Q: The target is a DUF4468 domain-containing protein from Cytophagales, with this sequence: MKKSINLILCLFLITGISMAQEFPSQVWHPGKVFLTSGQMSEGKVKYDLDANVVLVQTNTVETYSSASITYFEIFDEVYGGIRTFYSLPYALNSDYKTPIFFEVLTEGEDITLLCREFITTDNRGYNSYAMRGMYMNPMWGMPMMGRGFSRLDFNFYFLQDQKIYKYNQKKSVLLKEIMDDKSSEMKLYMRKHKLSHDKRGDLLRITAYYNQLKSNS

The starting design is a 69-residue minibinder: GLRAEYEAVKAEYLEKLKEHWLKNTTLSPELIRAYNQRQEVYQSVDGDPSDDDMRELIAIRRRVIELIA

Where do the two meet?

A: The binder's first helix lies against target strands bearing Lys32, Phe75 and Ile82. Its second helix runs past the target's Tyr79 and Gly80 to a target helix carrying Arg200, Leu204 and Arg205. All structures and binding effects here are computed, not measured. Each mutant is compared with the template, the best design up to that point.

Q: What does Ser44→Trp do in the binder's second helix?

A: Predicted binding is essentially unchanged, so serine stays. Ser44 hydrogen-bonds to the target's Arg205, whereas tryptophan rests against target Tyr79, Leu152, Phe154 and Arg200. The binder also shifts, rearranging the contacts of its Asn24. The new packing may only compensate for what is given up.

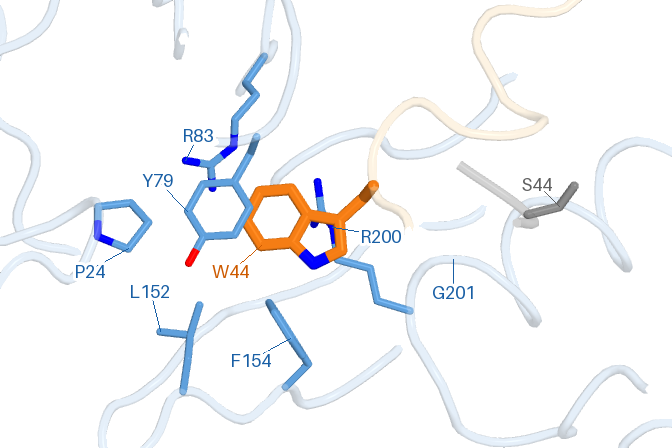
Ser44→Trp near target Tyr79, Leu152, Phe154 and Arg200, with the old binder overlaid on the new pose, the old side chain gray, the new one orange and target residues blue. Each close-up shows one of several predicted models, with close polar atoms joined by dashes; a bond that most other predictions lack is treated as absent in the text.

Q: And Asn24→Asp, in the loop after the first helix?

A: It is predicted to impair binding and is dropped. Asn24 hydrogen-bonds to the target's Lys32 and Glu42, while aspartate finds no lasting partner. The two side chains have similar shapes, so repulsion between the new negative charge and Glu42 is a plausible cause. Binder Tyr42 also loses its hydrogen bond to the backbone of target Val78.

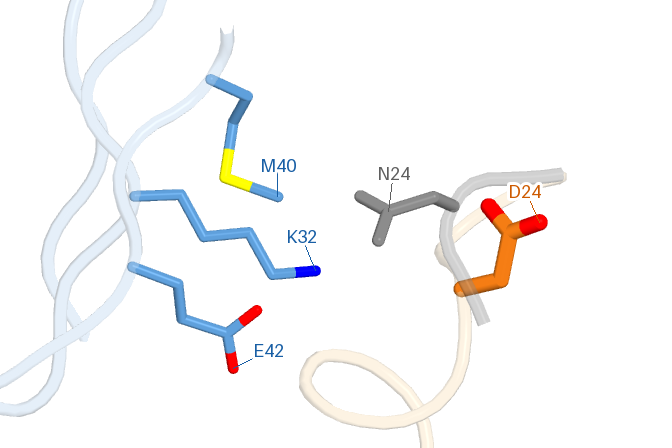
Asn24→Asp with target Lys32, Met40 and Glu42.

Q: How does Gln43→Phe fare in the second helix?

A: The calculation rates it about level with the template, which is retained. Glutamine hydrogen-bonds to the target's Arg200 and touches Leu204. The aromatic ring cannot form that bond but lies against target Tyr79, Arg200, Gly201 and Leu204, apparently an even exchange.

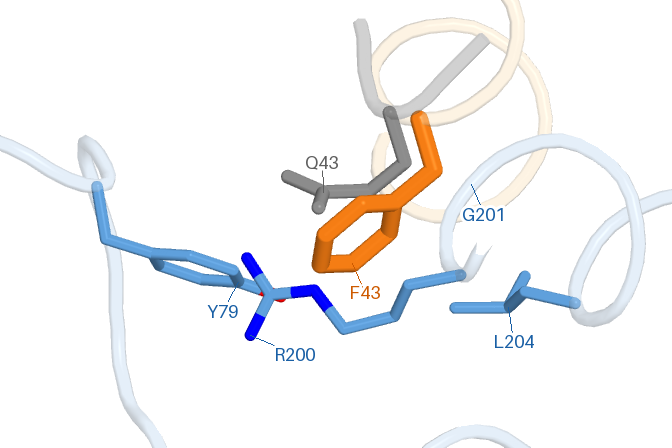
Gln43→Phe with target Tyr79, Arg200, Gly201 and Leu204.

Q: What about Tyr35→His in the second helix, together with Asp48→Asn in the following loop?

A: That mutant is a predicted gain and becomes the template. His35 preserves tyrosine's hydrogen bond to the backbone of target Ile82 and adds packing against that residue. Binder Asn24 trades its earlier contacts for a backbone hydrogen bond with target Lys32, and binder Thr25 now engages target Lys32 and Phe34. Position 48 makes no persistent contact before or after. The smaller ring may seat better, but removing a negative charge could also matter, so neither edit can take the credit alone.

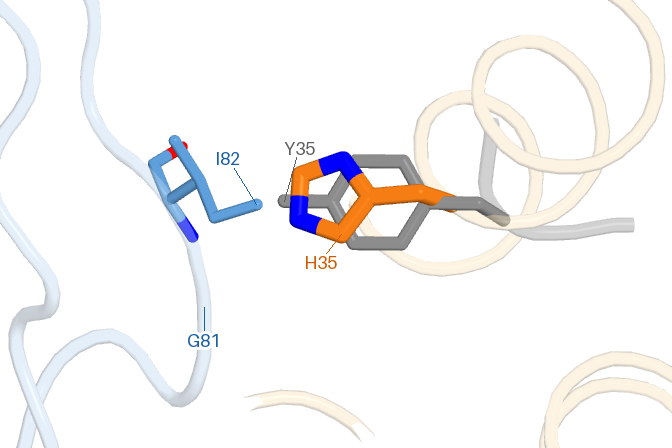
Tyr35→His with target Gly81 and Ile82.

Q: Suppose the first helix takes Tyr13→Phe and Leu14→Phe.

A: Predicted binding hardly moves, and neither edit is kept. Position 13 loses a faint contact with target Gly80. Leu14 sits against that same glycine, and Phe14 extends to target Phe75, Glu77 and Gly81 as well. Meanwhile, the salt bridge from binder Lys18 to Glu77 disappears. Covering more surface brings no evident advantage here.

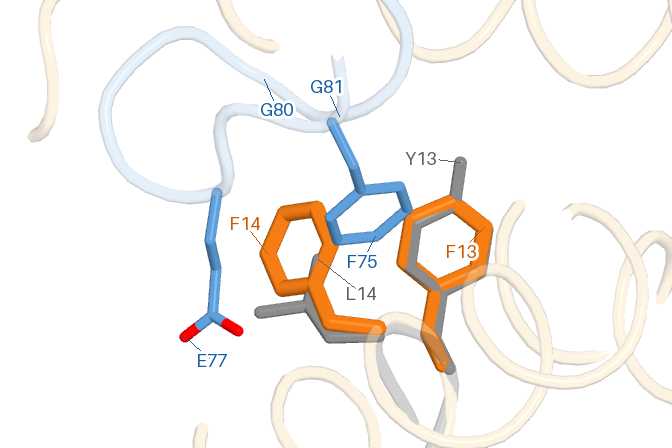
Leu14→Phe and Tyr13→Phe with target Phe75, Glu77, Gly80 and Gly81.

Q: Lys18→Glu reverses a charge in that helix. What follows?

A: The calculation is largely indifferent, and lysine remains. Both side chains lean on the target's Phe75, but glutamate replaces the salt bridge to target Glu77 with a close approach of like charges. That bridge seems to contribute little, perhaps because water screens the charges.

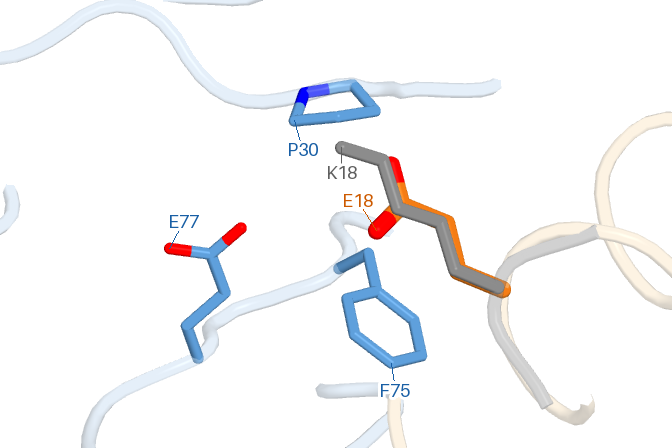
Lys18→Glu with target Pro30, Phe75 and Glu77.

Q: What happens with Asn24→Trp in the loop and Tyr42→Met in the second helix?

A: The predicted loss is large, and the template stands. Tyr42 packs against the target's Tyr79 and Met134, while the flexible methionine settles on nothing. Trp24 retains the backbone hydrogen bond with target Lys32, although neighboring Thr25 loses its own. Lost aromatic packing, a disturbed loop or both could be responsible.

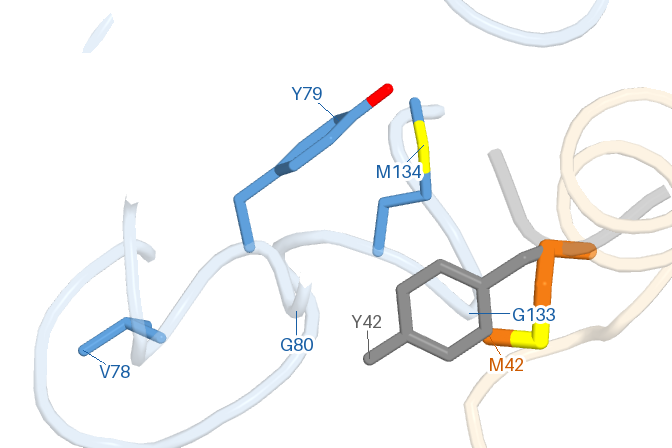
Tyr42→Met with target Val78, Tyr79, Gly80 and Met134.

Q: And Leu22→Phe with Glu40→Asp, one in each helix?

A: The pair is disfavored by the calculation and set aside. Position 22 only grazes the target with either side chain. Glu40 lies along target Leu204 and Ala208, whereas the shorter aspartate meets Tyr79 and Leu204, and binder Gln43 loses touch with Leu204. Reach along this target helix may matter, though the two edits cannot be separated.

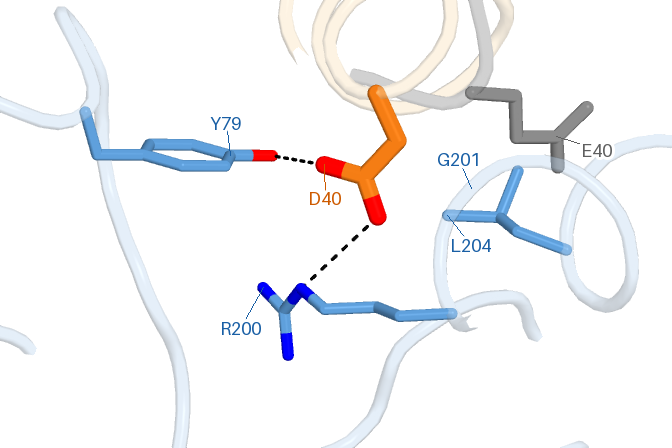
Glu40→Asp with target Tyr79, Arg200, Gly201 and Leu204, the old binder overlaid on the new pose.

Q: What does Gln43→Ile do?

A: It leaves predicted binding about the same, so glutamine stays. In this template, Gln43 hydrogen-bonds to target Arg200 and the backbone of Tyr79, and touches Leu204. Isoleucine instead packs against target Tyr79 and Gly201. As with phenylalanine, nonpolar contact seems able to stand in for the hydrogen bonds.

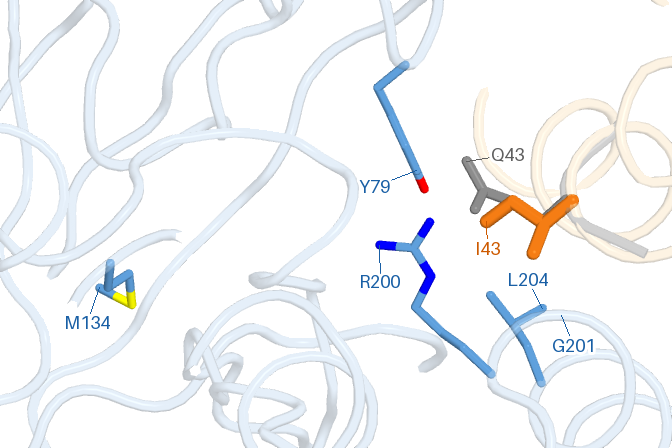
Gln43→Ile with target Tyr79, Arg200, Gly201 and Leu204.

Q: How about Tyr42→Leu, with Asp46→Glu in the loop beyond it?

A: Predicted binding is reduced, and neither edit goes forward. Leucine merely brushes target Tyr79, where tyrosine rests against both Tyr79 and Met134. Position 46 swaps marginal contacts around target Met131 to Met134 for an equally marginal one with Lys199. Both mutants lacking Tyr42 fare worse, which suggests its ring matters, although each carries a second edit.

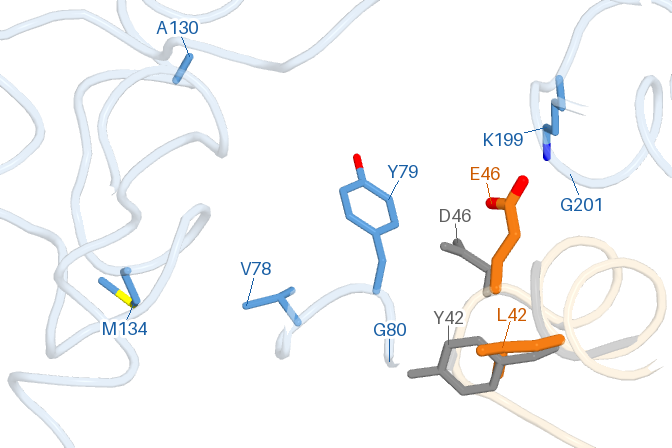
Asp46→Glu and Tyr42→Leu with target Tyr79, Met134 and Lys199.

Q: What about Asp46→Asn alone?

A: There is no clear predicted change, and aspartate is retained. Asparagine gives up the glancing contacts with target Met131 to Met134. Elsewhere, binder Gln39 gains a hydrogen bond to target Tyr79 as binder Gln43 loses one to Arg200. The charge at 46 appears dispensable in this template.

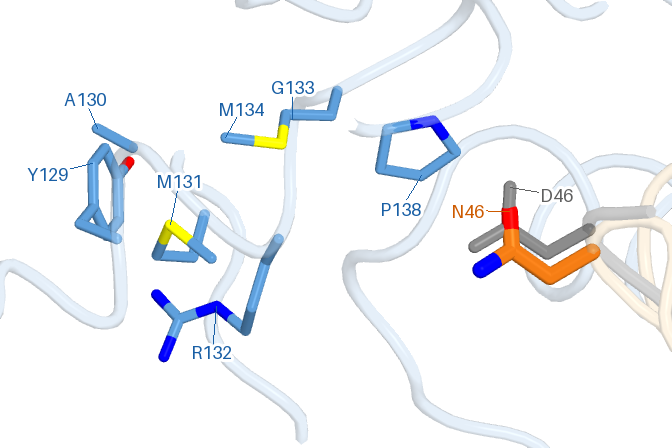
Asp46→Asn with target Met131, Arg132, Gly133 and Met134.

Q: And Leu27→Ser, in the loop between the first two helices?

A: This is a predicted loss, so leucine stays. Leu27 only skims the target's Ile82, and serine holds no contact, while binder Gln39 gains a hydrogen bond to target Tyr79. These contacts explain little. Leucine may help support the binder's own loop.

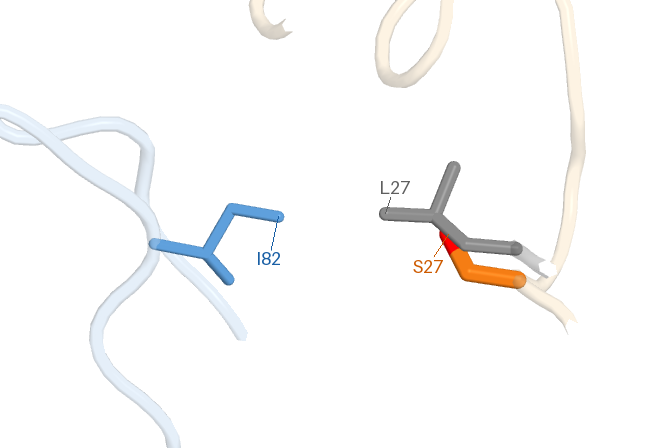
Leu27→Ser with target Ile82.

Q: What comes of Val45→Thr, at the end of the second helix?

A: It is predicted to improve binding and joins the template. Threonine keeps valine's branched shape but replaces a methyl group with a hydroxyl. Neither residue stays in contact with the target, so the interface offers no direct explanation.

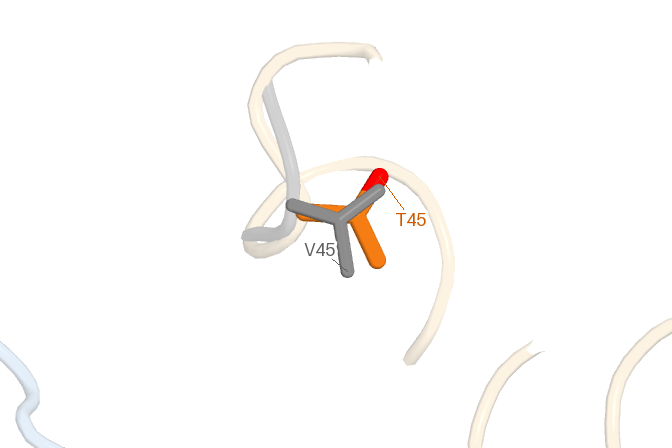
Val45→Thr, with no target residue near enough to draw.

Q: And Thr45→Ser at the same position?

A: The calculation disfavors it, leaving threonine in place. Serine is also out of contact, and binder Gln39 adds packing against target Tyr79, which does not account for a loss. Since threonine outranks both valine and serine, branching and a hydroxyl together may suit the binder's local structure.

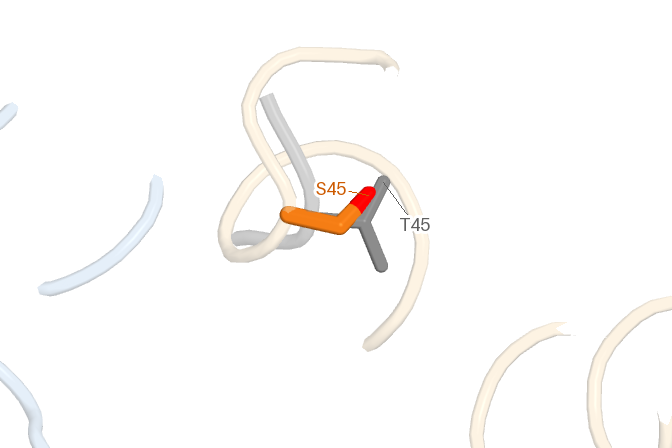
Thr45→Ser, with no target residue within drawing range.

Q: What does Arg38→His do in the second helix?

A: Predicted binding is improved, and the edit is kept. Arginine hydrogen-bonds to the backbone of target Tyr79 and Gly80; histidine gives up those bonds but still lies against Gly80. Other binder residues take over, with Tyr13 bonding to the Gly80 backbone and Gln39 to the Tyr79 backbone, while Leu14 reaches target Glu77. Binder Thr25 loses its bond to target Lys32, and Gln43 its contact with Leu204. The compact ring may give its neighbors room to approach.

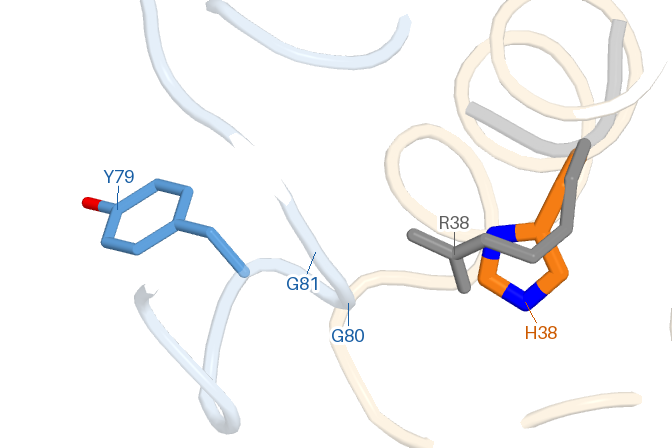
Arg38→His with target Tyr79, Gly80 and Gly81.

Q: Which design ranks best overall?

A: The one carrying Tyr35→His, Arg38→His, Val45→Thr and Asp48→Asn, which is predicted to bind far better than the start, with a confidently modelled interface: GLRAEYEAVKAEYLEKLKEHWLKNTTLSPELIRAHNQHQEVYQSTDGNPSDDDMRELIAIRRRVIELIA

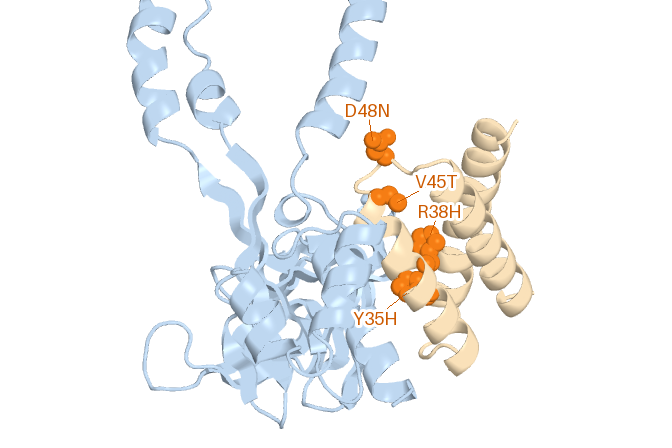
The whole final complex, with the target pale blue, the binder pale orange and side chains that differ from the start as orange spheres.

Q: What does this target want from a binder?

A: The predictions favor nonpolar packing across the target's strands, combined with hydrogen bonds to its backbone from Val78 to Ile82. Binder Leu14, Leu17, Lys18 and Trp21 cover target Phe75, and Trp21 also hydrogen-bonds to target Lys32 and Glu73, though no mutant tests it. In the second helix, the calculation prefers histidine to arginine at 38, and favors histidine at 35 when paired with Asn48. It also appears to favor an aromatic Tyr42 against target Tyr79 and the reach of Glu40 toward target Leu204 and Ala208, both inferred from paired edits. At or beyond the edge of the interface, it prefers leucine at 27 and threonine at 45.

Binder position 43 accepts polar or hydrophobic side chains, while extra bulk at 14 or 44, charge reversal at 18 and charge removal at 46 make little predicted difference. The predictions argue against aspartate at 24 near target Glu42, serine at 27 or 45 and, less certainly, shortening Glu40 or replacing the Tyr42 ring with an aliphatic chain.